# Nanobody recognition of the GlcA/glcB antiterminator PRD domain

A protein surface that mixes nonpolar and charged side chains poses a chemical problem: a binder must cover the former without stripping water from the latter and leaving them unpaired. The target here, the PRD domain of the GlcA/glcB genes antiterminator from Staphylococcus carnosus, presents such a surface, with aromatic and aliphatic residues among arginines and histidines. All effects on binding described here come from structure prediction, as do the structures themselves, and none has been measured.

Target sequence: EVRLTNEIINKSILIMEHDLKYKIDTNSIQYQRFIRHIQFLIRRLQKGEIIQVNDEFGNMLKAHYPLCYNIAVKIIKMMQQHLDVEVYEAELIYLTLHINHFTQQNEKN

Starting nanobody (VHH): EVQLVESGGGLVQPGGSLTLSCAASGFDFSDSLVAWYRQAPGKKRELVAGVLDDGKGFYMDSVKGRFTISRDNAKNSVYLQMNSLRAEDTAVYYCAALTLDRDPSEYWGQGTLVTVSS

Numbering is sequential along each chain and follows no antibody scheme. Each design is made from the running best, initially the starting nanobody, and compared with it. Mutations are always in the binder.

## CDR1, CDR3 and the target's arginines

The first design combines D101Y and D103V in CDR3. Binder D101 makes a backbone hydrogen bond to target R36, while D103 rests against target F40 and forms a salt bridge with R44. The pair is computed to be neutral and is not kept. The model cannot place this variant reliably, so its contacts offer no explanation.

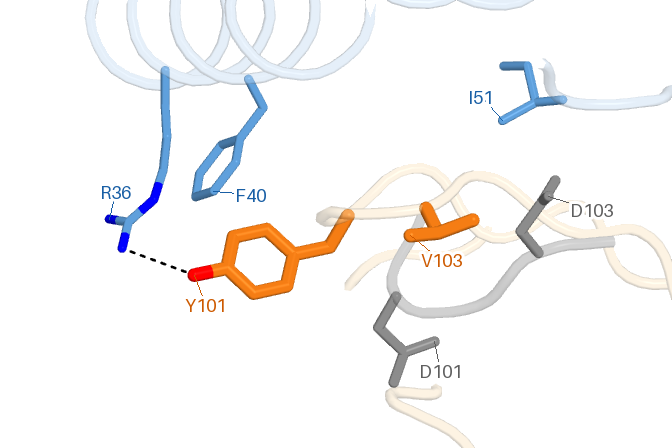
D101Y and D103V near target R36, F40 and I51, with the old binder laid onto the new pose, old side chains in gray, new ones in orange and target residues in blue. Each close-up shows one of several predicted models, with close polar atoms joined by dashes; the text goes by what most predictions agree on, which may be fewer bonds.

D28E and D103L alter two salt bridges, from binder D28 in CDR1 to target R33 and from binder D103 to target R44. This design is expected to be a stronger binder and becomes the running best. E28 has no stable partner and L103 only grazes R44, but binder L52, L98 and P104 gain contacts with target L61, V53 and Y94, respectively. The added nonpolar packing may outweigh the lost ion pairs, though neither mutation can be credited alone.

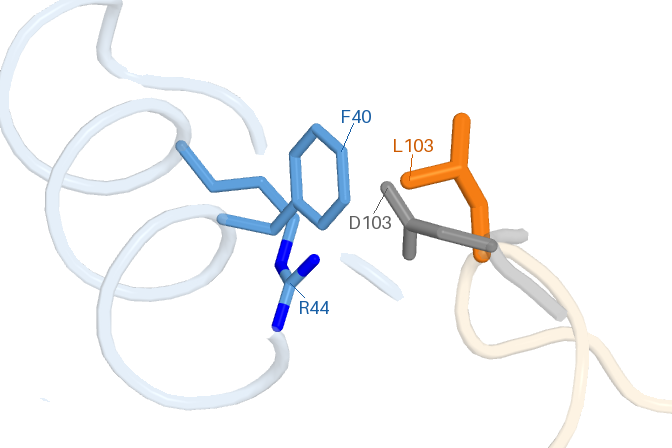
D103L beside target F40 and R44.

## CDR2 and CDR3 along the helical face

D54I replaces a CDR2 aspartate that hydrogen-bonds to target Y65. Predicted binding is essentially unchanged, and D54 stays. The isoleucine merely brushes target K108, probably burying too little surface to help.

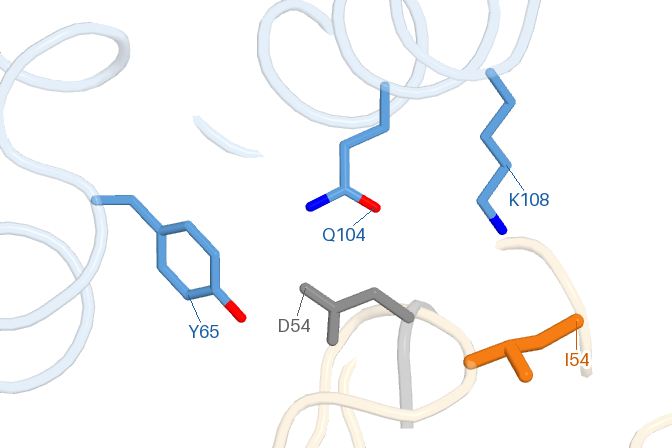
D54I with target Y65, Q104 and K108.

F58L and L100F change the binder residues lying against target M60 and H64, and against target L97 and H98, respectively. Together they are computed to be neutral, and the running best stands. In a shifted pose, both retain their partners and F100 adds backbone hydrogen bonds to target H37 and H98. Binder D31, however, loses its salt bridge to target R33, so gains and losses may cancel.

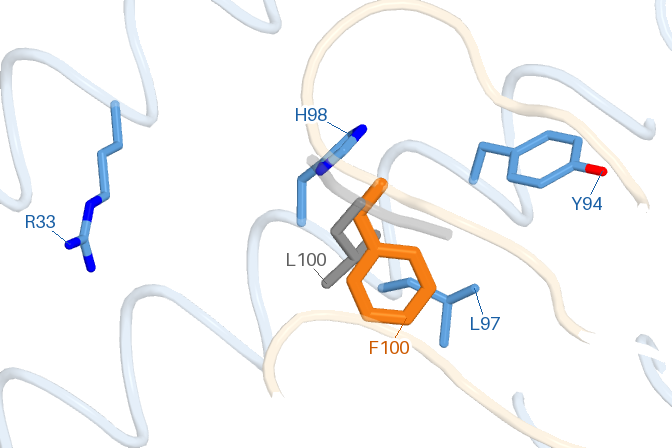
L100F among target R33, Y94, L97 and H98.

Another design pairs L100F, again facing target L97 and H98, with L103D, which reverts the leucine at the edge of target R44. It is expected to bind about as well and is set aside. F100 additionally reaches target Y94, and D103 recovers target F40 and the R44 salt bridge. Losses elsewhere, including the hydrogen bond from binder D31 to target H101, may offset this.

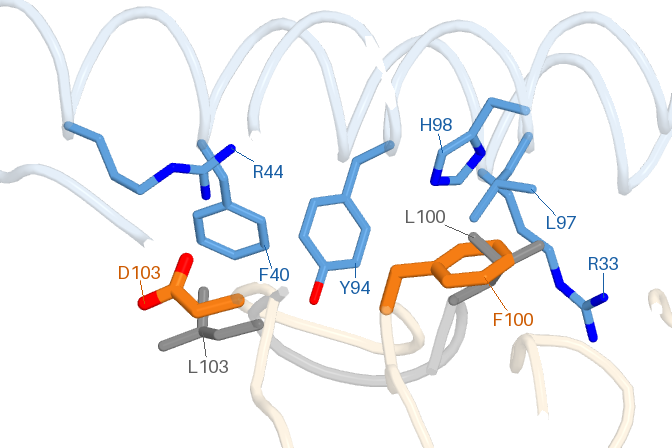
L100F and L103D with target F40, R44, Y94, L97 and H98.

D53P and P104I replace an aspartate hydrogen-bonded to target H101 and a proline seated against target R44, I51 and Y94. The computed effect is negligible, so neither is retained. The binder shifts, with P53 meeting target Y65 and L97 while I104 keeps R44 and I51 but leaves Y94. Packing seems to be redistributed without improving.

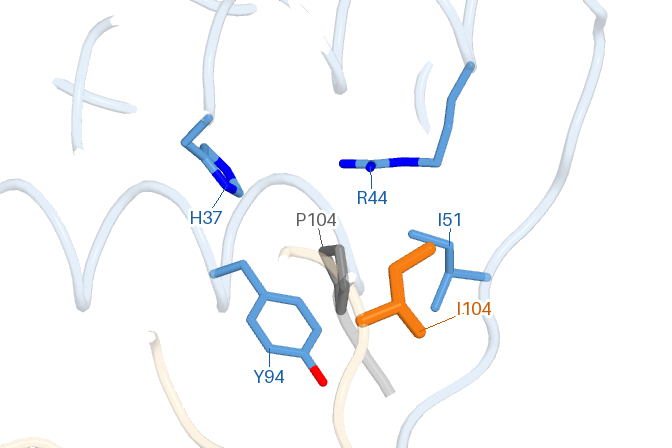
P104I near target H37, R44, I51 and Y94.

S105A removes the hydroxyl from a CDR3 serine that makes a backbone hydrogen bond to target Y94. The mutation is computed to be unfavorable and is discarded. Alanine still touches Y94, but the hydrogen bond is gone, suggesting that serine helps hold the loop in the geometry this bond needs.

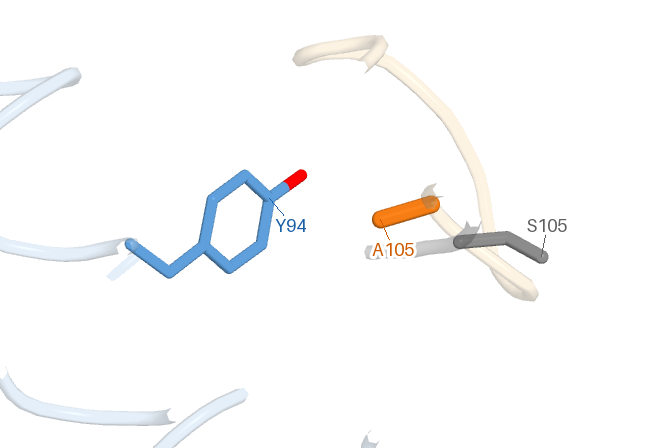
S105A beside target Y94.

In CDR2, L52I changes a leucine contacting target L61 and Y65, and D53Q changes the hydrogen-bond partner of target H101. Expected binding stays level, and the pair is dropped. I52 meets target Y65 and N100, while Q53 only skims L97 and N100, apparently an even exchange.

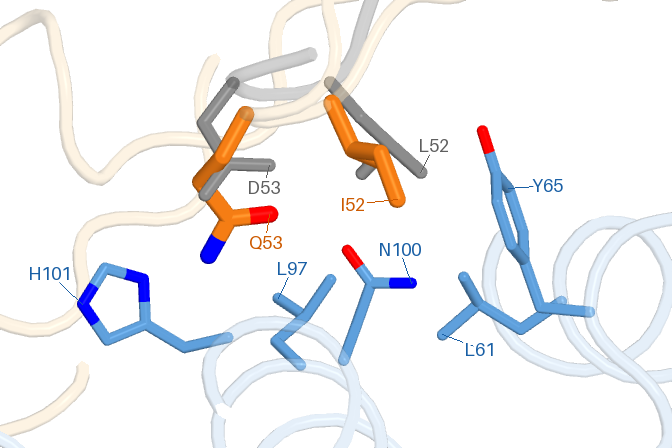
L52I and D53Q with target L61, Y65, L97, N100 and H101.

F58L alone replaces the aromatic ring lying on target M60 and H64. It is computed to be favorable and joins E28 and L103 in the running best. Leucine keeps both partners, while binder L33 gains target L61, and framework L47 gains target F57 and a backbone hydrogen bond to E56. The smaller side chain may let neighboring residues settle closer. By implication, L100F probably masks this benefit when the two are combined.

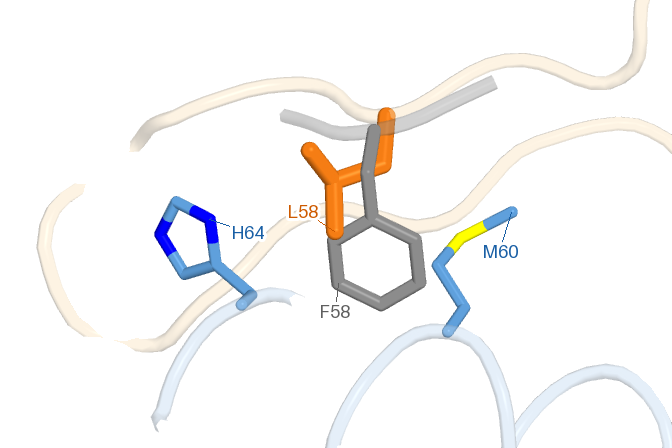
F58L against target M60 and H64.

## Loop packing around target Y94 and M60

P104I and E106L alter the proline on target R44, I51 and Y94 and a glutamate that hydrogen-bonds to the target N54 backbone and makes a backbone hydrogen bond with Y94. The result is expected to be a weaker binder and is not kept. I104 spreads onto target H37, A90 and E91 as well, but L106 loses both bonds and scarcely reaches target Q52. Broader packing may not repay the lost polar anchoring.

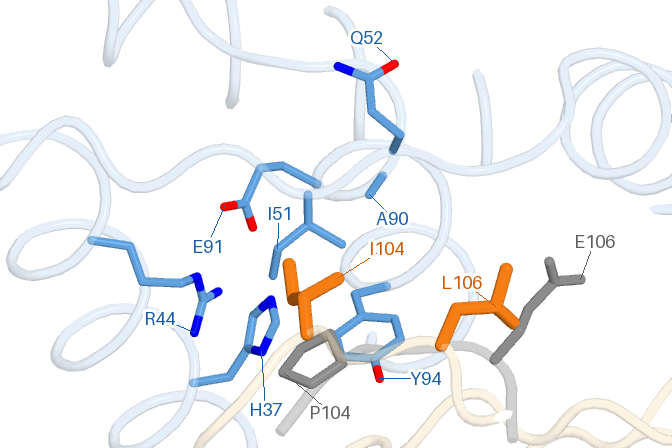
P104I and E106L with target R44, I51, Q52 and Y94.

E28T changes a residue with no lasting target contact, and L58G removes the side chain covering target M60 and H64. This combination is computed to be unfavorable, leaving the running best in place. T28 remains unengaged, and G58 hardly reaches either partner. Lost packing at position 58 is the likelier cause, although it is not isolated.

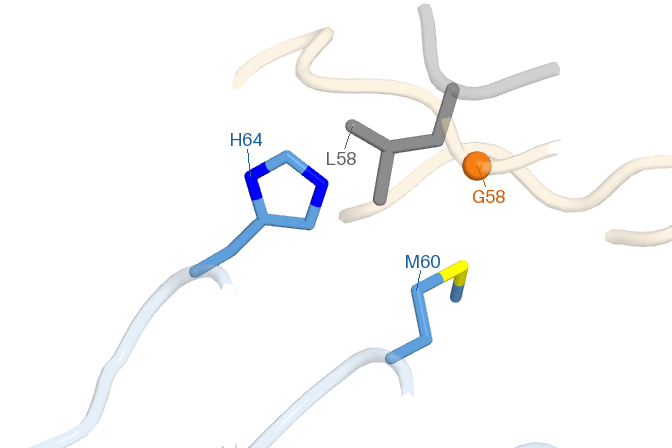
L58G opposite target M60 and H64.

L100W and P104M replace the leucine on target L97 and H98 and the proline on target R44, I51 and Y94. A much weaker binder is expected, and the design is rejected. No reliable binding geometry emerges; added bulk and loss of the proline's constraint may together disturb CDR3.

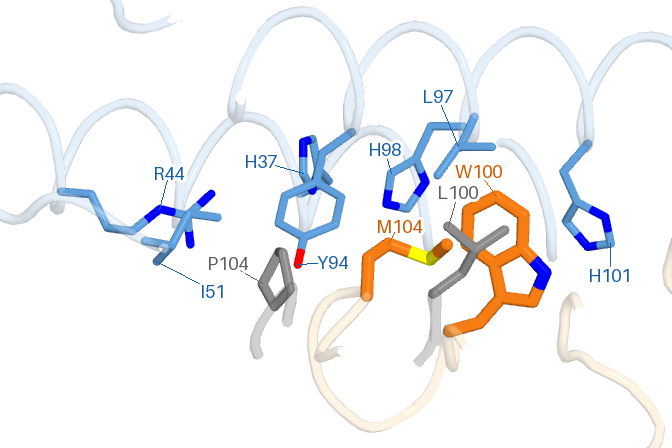
L100W and P104M with target R44, I51, Y94, L97 and H98.

D53P now appears alone, replacing an aspartate that in this running best only grazes target Y65, N100, H101 and Q104. It is computed to be neutral and is not adopted. Proline reaches target L97 as binder L33 loses it, so one contact may simply substitute for another.

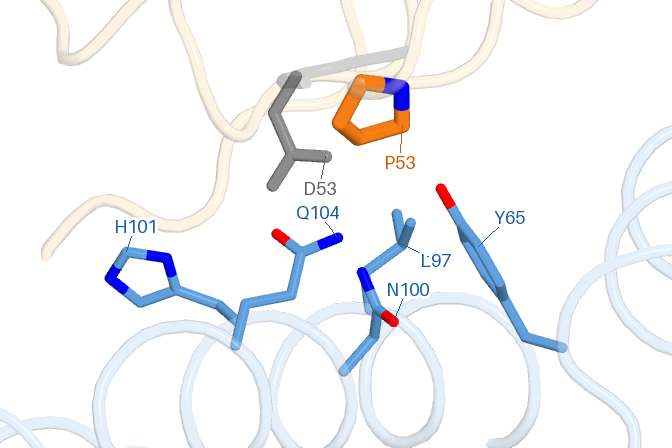
D53P among target Y65, L97, N100, H101 and Q104.

P104I and S105A jointly alter the proline against target R44, I51 and Y94 and the serine with a backbone hydrogen bond to Y94. The pair is computed to be unfavorable and is dropped. I104 retains I51 and Y94, while A105 makes no persistent contact, consistent with the cost of S105A alone.

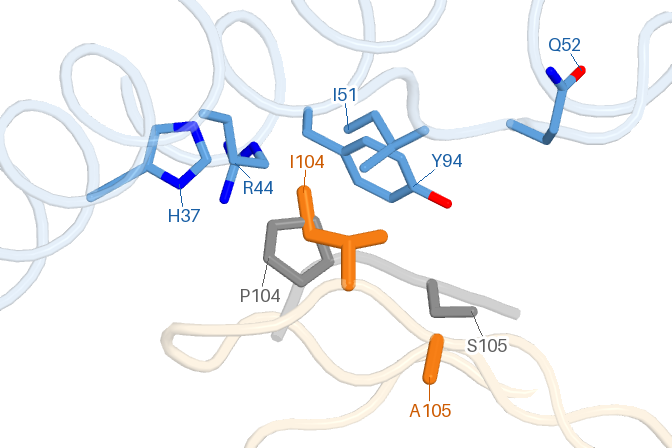
P104I and S105A near target H37, R44, I51, Q52 and Y94.

L100F with P104I again changes the leucine facing target L97 and H98 and the proline facing target R44, I51 and Y94. This design is expected to be a far weaker binder and is discarded. Its placement is too uncertain for contacts to explain why. Each mutation appears in an earlier neutral design, so tolerance seems to depend on the surrounding sequence.

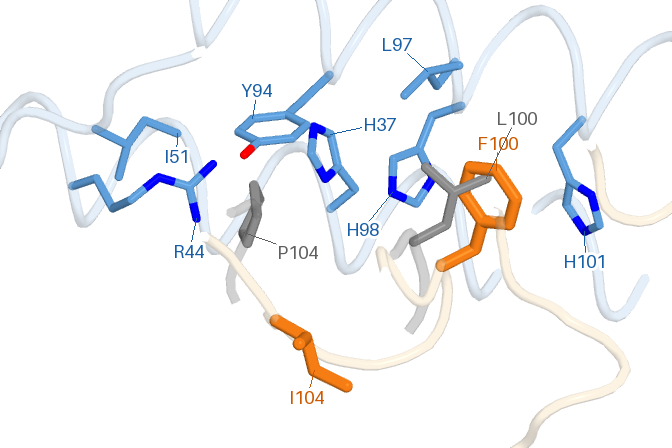
L100F and P104I with target R44, I51, Y94, L97 and H98.

## The target F57 and L97 patch and its margins

L33I changes a CDR1 leucine touching target F57, L61 and L97, while L103D replaces the leucine that brushes target R44. The pair is computed to be strongly favorable and becomes the running best. I33 keeps F57 and L97, and D103 regains target F40 and the R44 salt bridge. Beta-branched isoleucine may fit the nonpolar patch better while aspartate secures its edge. Their shares are unresolved, since restoring D103 alongside L100F brings no gain.

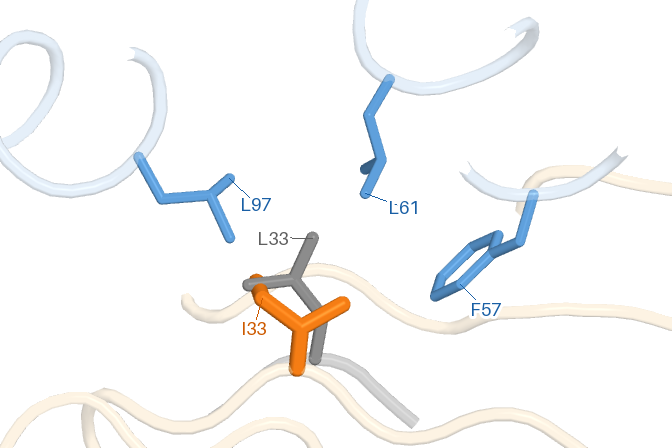
L33I against target F57, L61 and L97.

D54W puts an indole in place of an aspartate that lightly touches target Q104. Binding is expected to be about the same, so D54 remains. The pose shifts, and W54 lies against target N100, H101 and Q104 and hydrogen-bonds to E107. Binder A35 and L52 meanwhile lose target F57 and H64, respectively, which may cancel the gain.

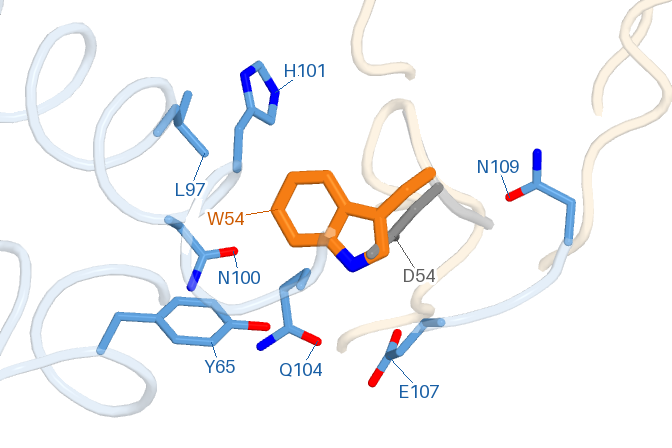
D54W near target N100, H101, Q104 and E107, with the old binder laid onto the new pose.

L52G removes a side chain resting on target H64 and Y65, and P104W replaces the proline now surrounded by target H37, R44, I51 and Y94. The design is computed to be strongly unfavorable and is rejected. Without a dependable pose, lost CDR2 packing and CDR3 crowding are only plausible explanations.

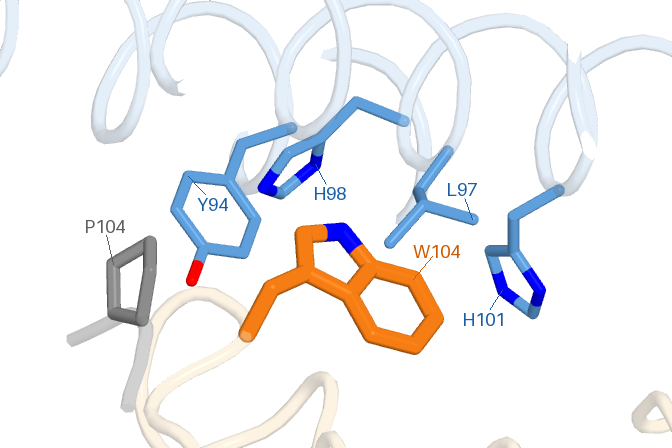
P104W with target Y94, L97, H98 and H101, the old binder laid onto the new pose.

## The assembled interface

The best design overall carries D28E, L33I and F58L, with position 103 back at its original aspartate. It is expected to be a much stronger binder than the starting nanobody, and its interface is predicted with confidence.

Final sequence: EVQLVESGGGLVQPGGSLTLSCAASGFEFSDSIVAWYRQAPGKKRELVAGVLDDGKGLYMDSVKGRFTISRDNAKNSVYLQMNSLRAEDTAVYYCAALTLDRDPSEYWGQGTLVTVSS

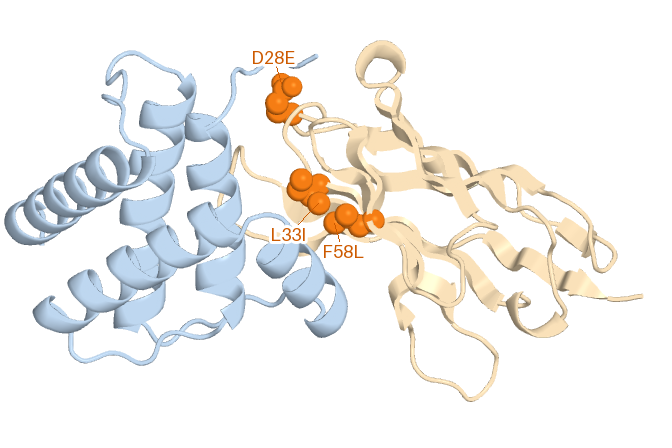
The final complex, with the target in pale blue, the binder in pale orange and side chains that differ from the start as orange spheres.

The predictions favor medium-sized aliphatic side chains over the target's nonpolar face. Binder I33, L47, L98 and L100 together cover target F57, Y94 and L97, and binder L52 meets target H64 and Y65. Against target M60, leucine at binder position 58 is preferred to phenylalanine and apparently to glycine. Around this core, binder D31 and D103 pair with target R33 and R44, although the value of each salt bridge is not isolated. In CDR3, the predictions favor retaining proline at 104 and serine at 105, both against target Y94.

They argue against changing binder L100 and P104 together to bulkier residues, cutting packing leucines back to glycine, or sacrificing the hydrogen bonds at positions 105 and 106, though most of this evidence comes from paired mutations. New contacts at binder positions 53 and 54 bring no predicted advantage.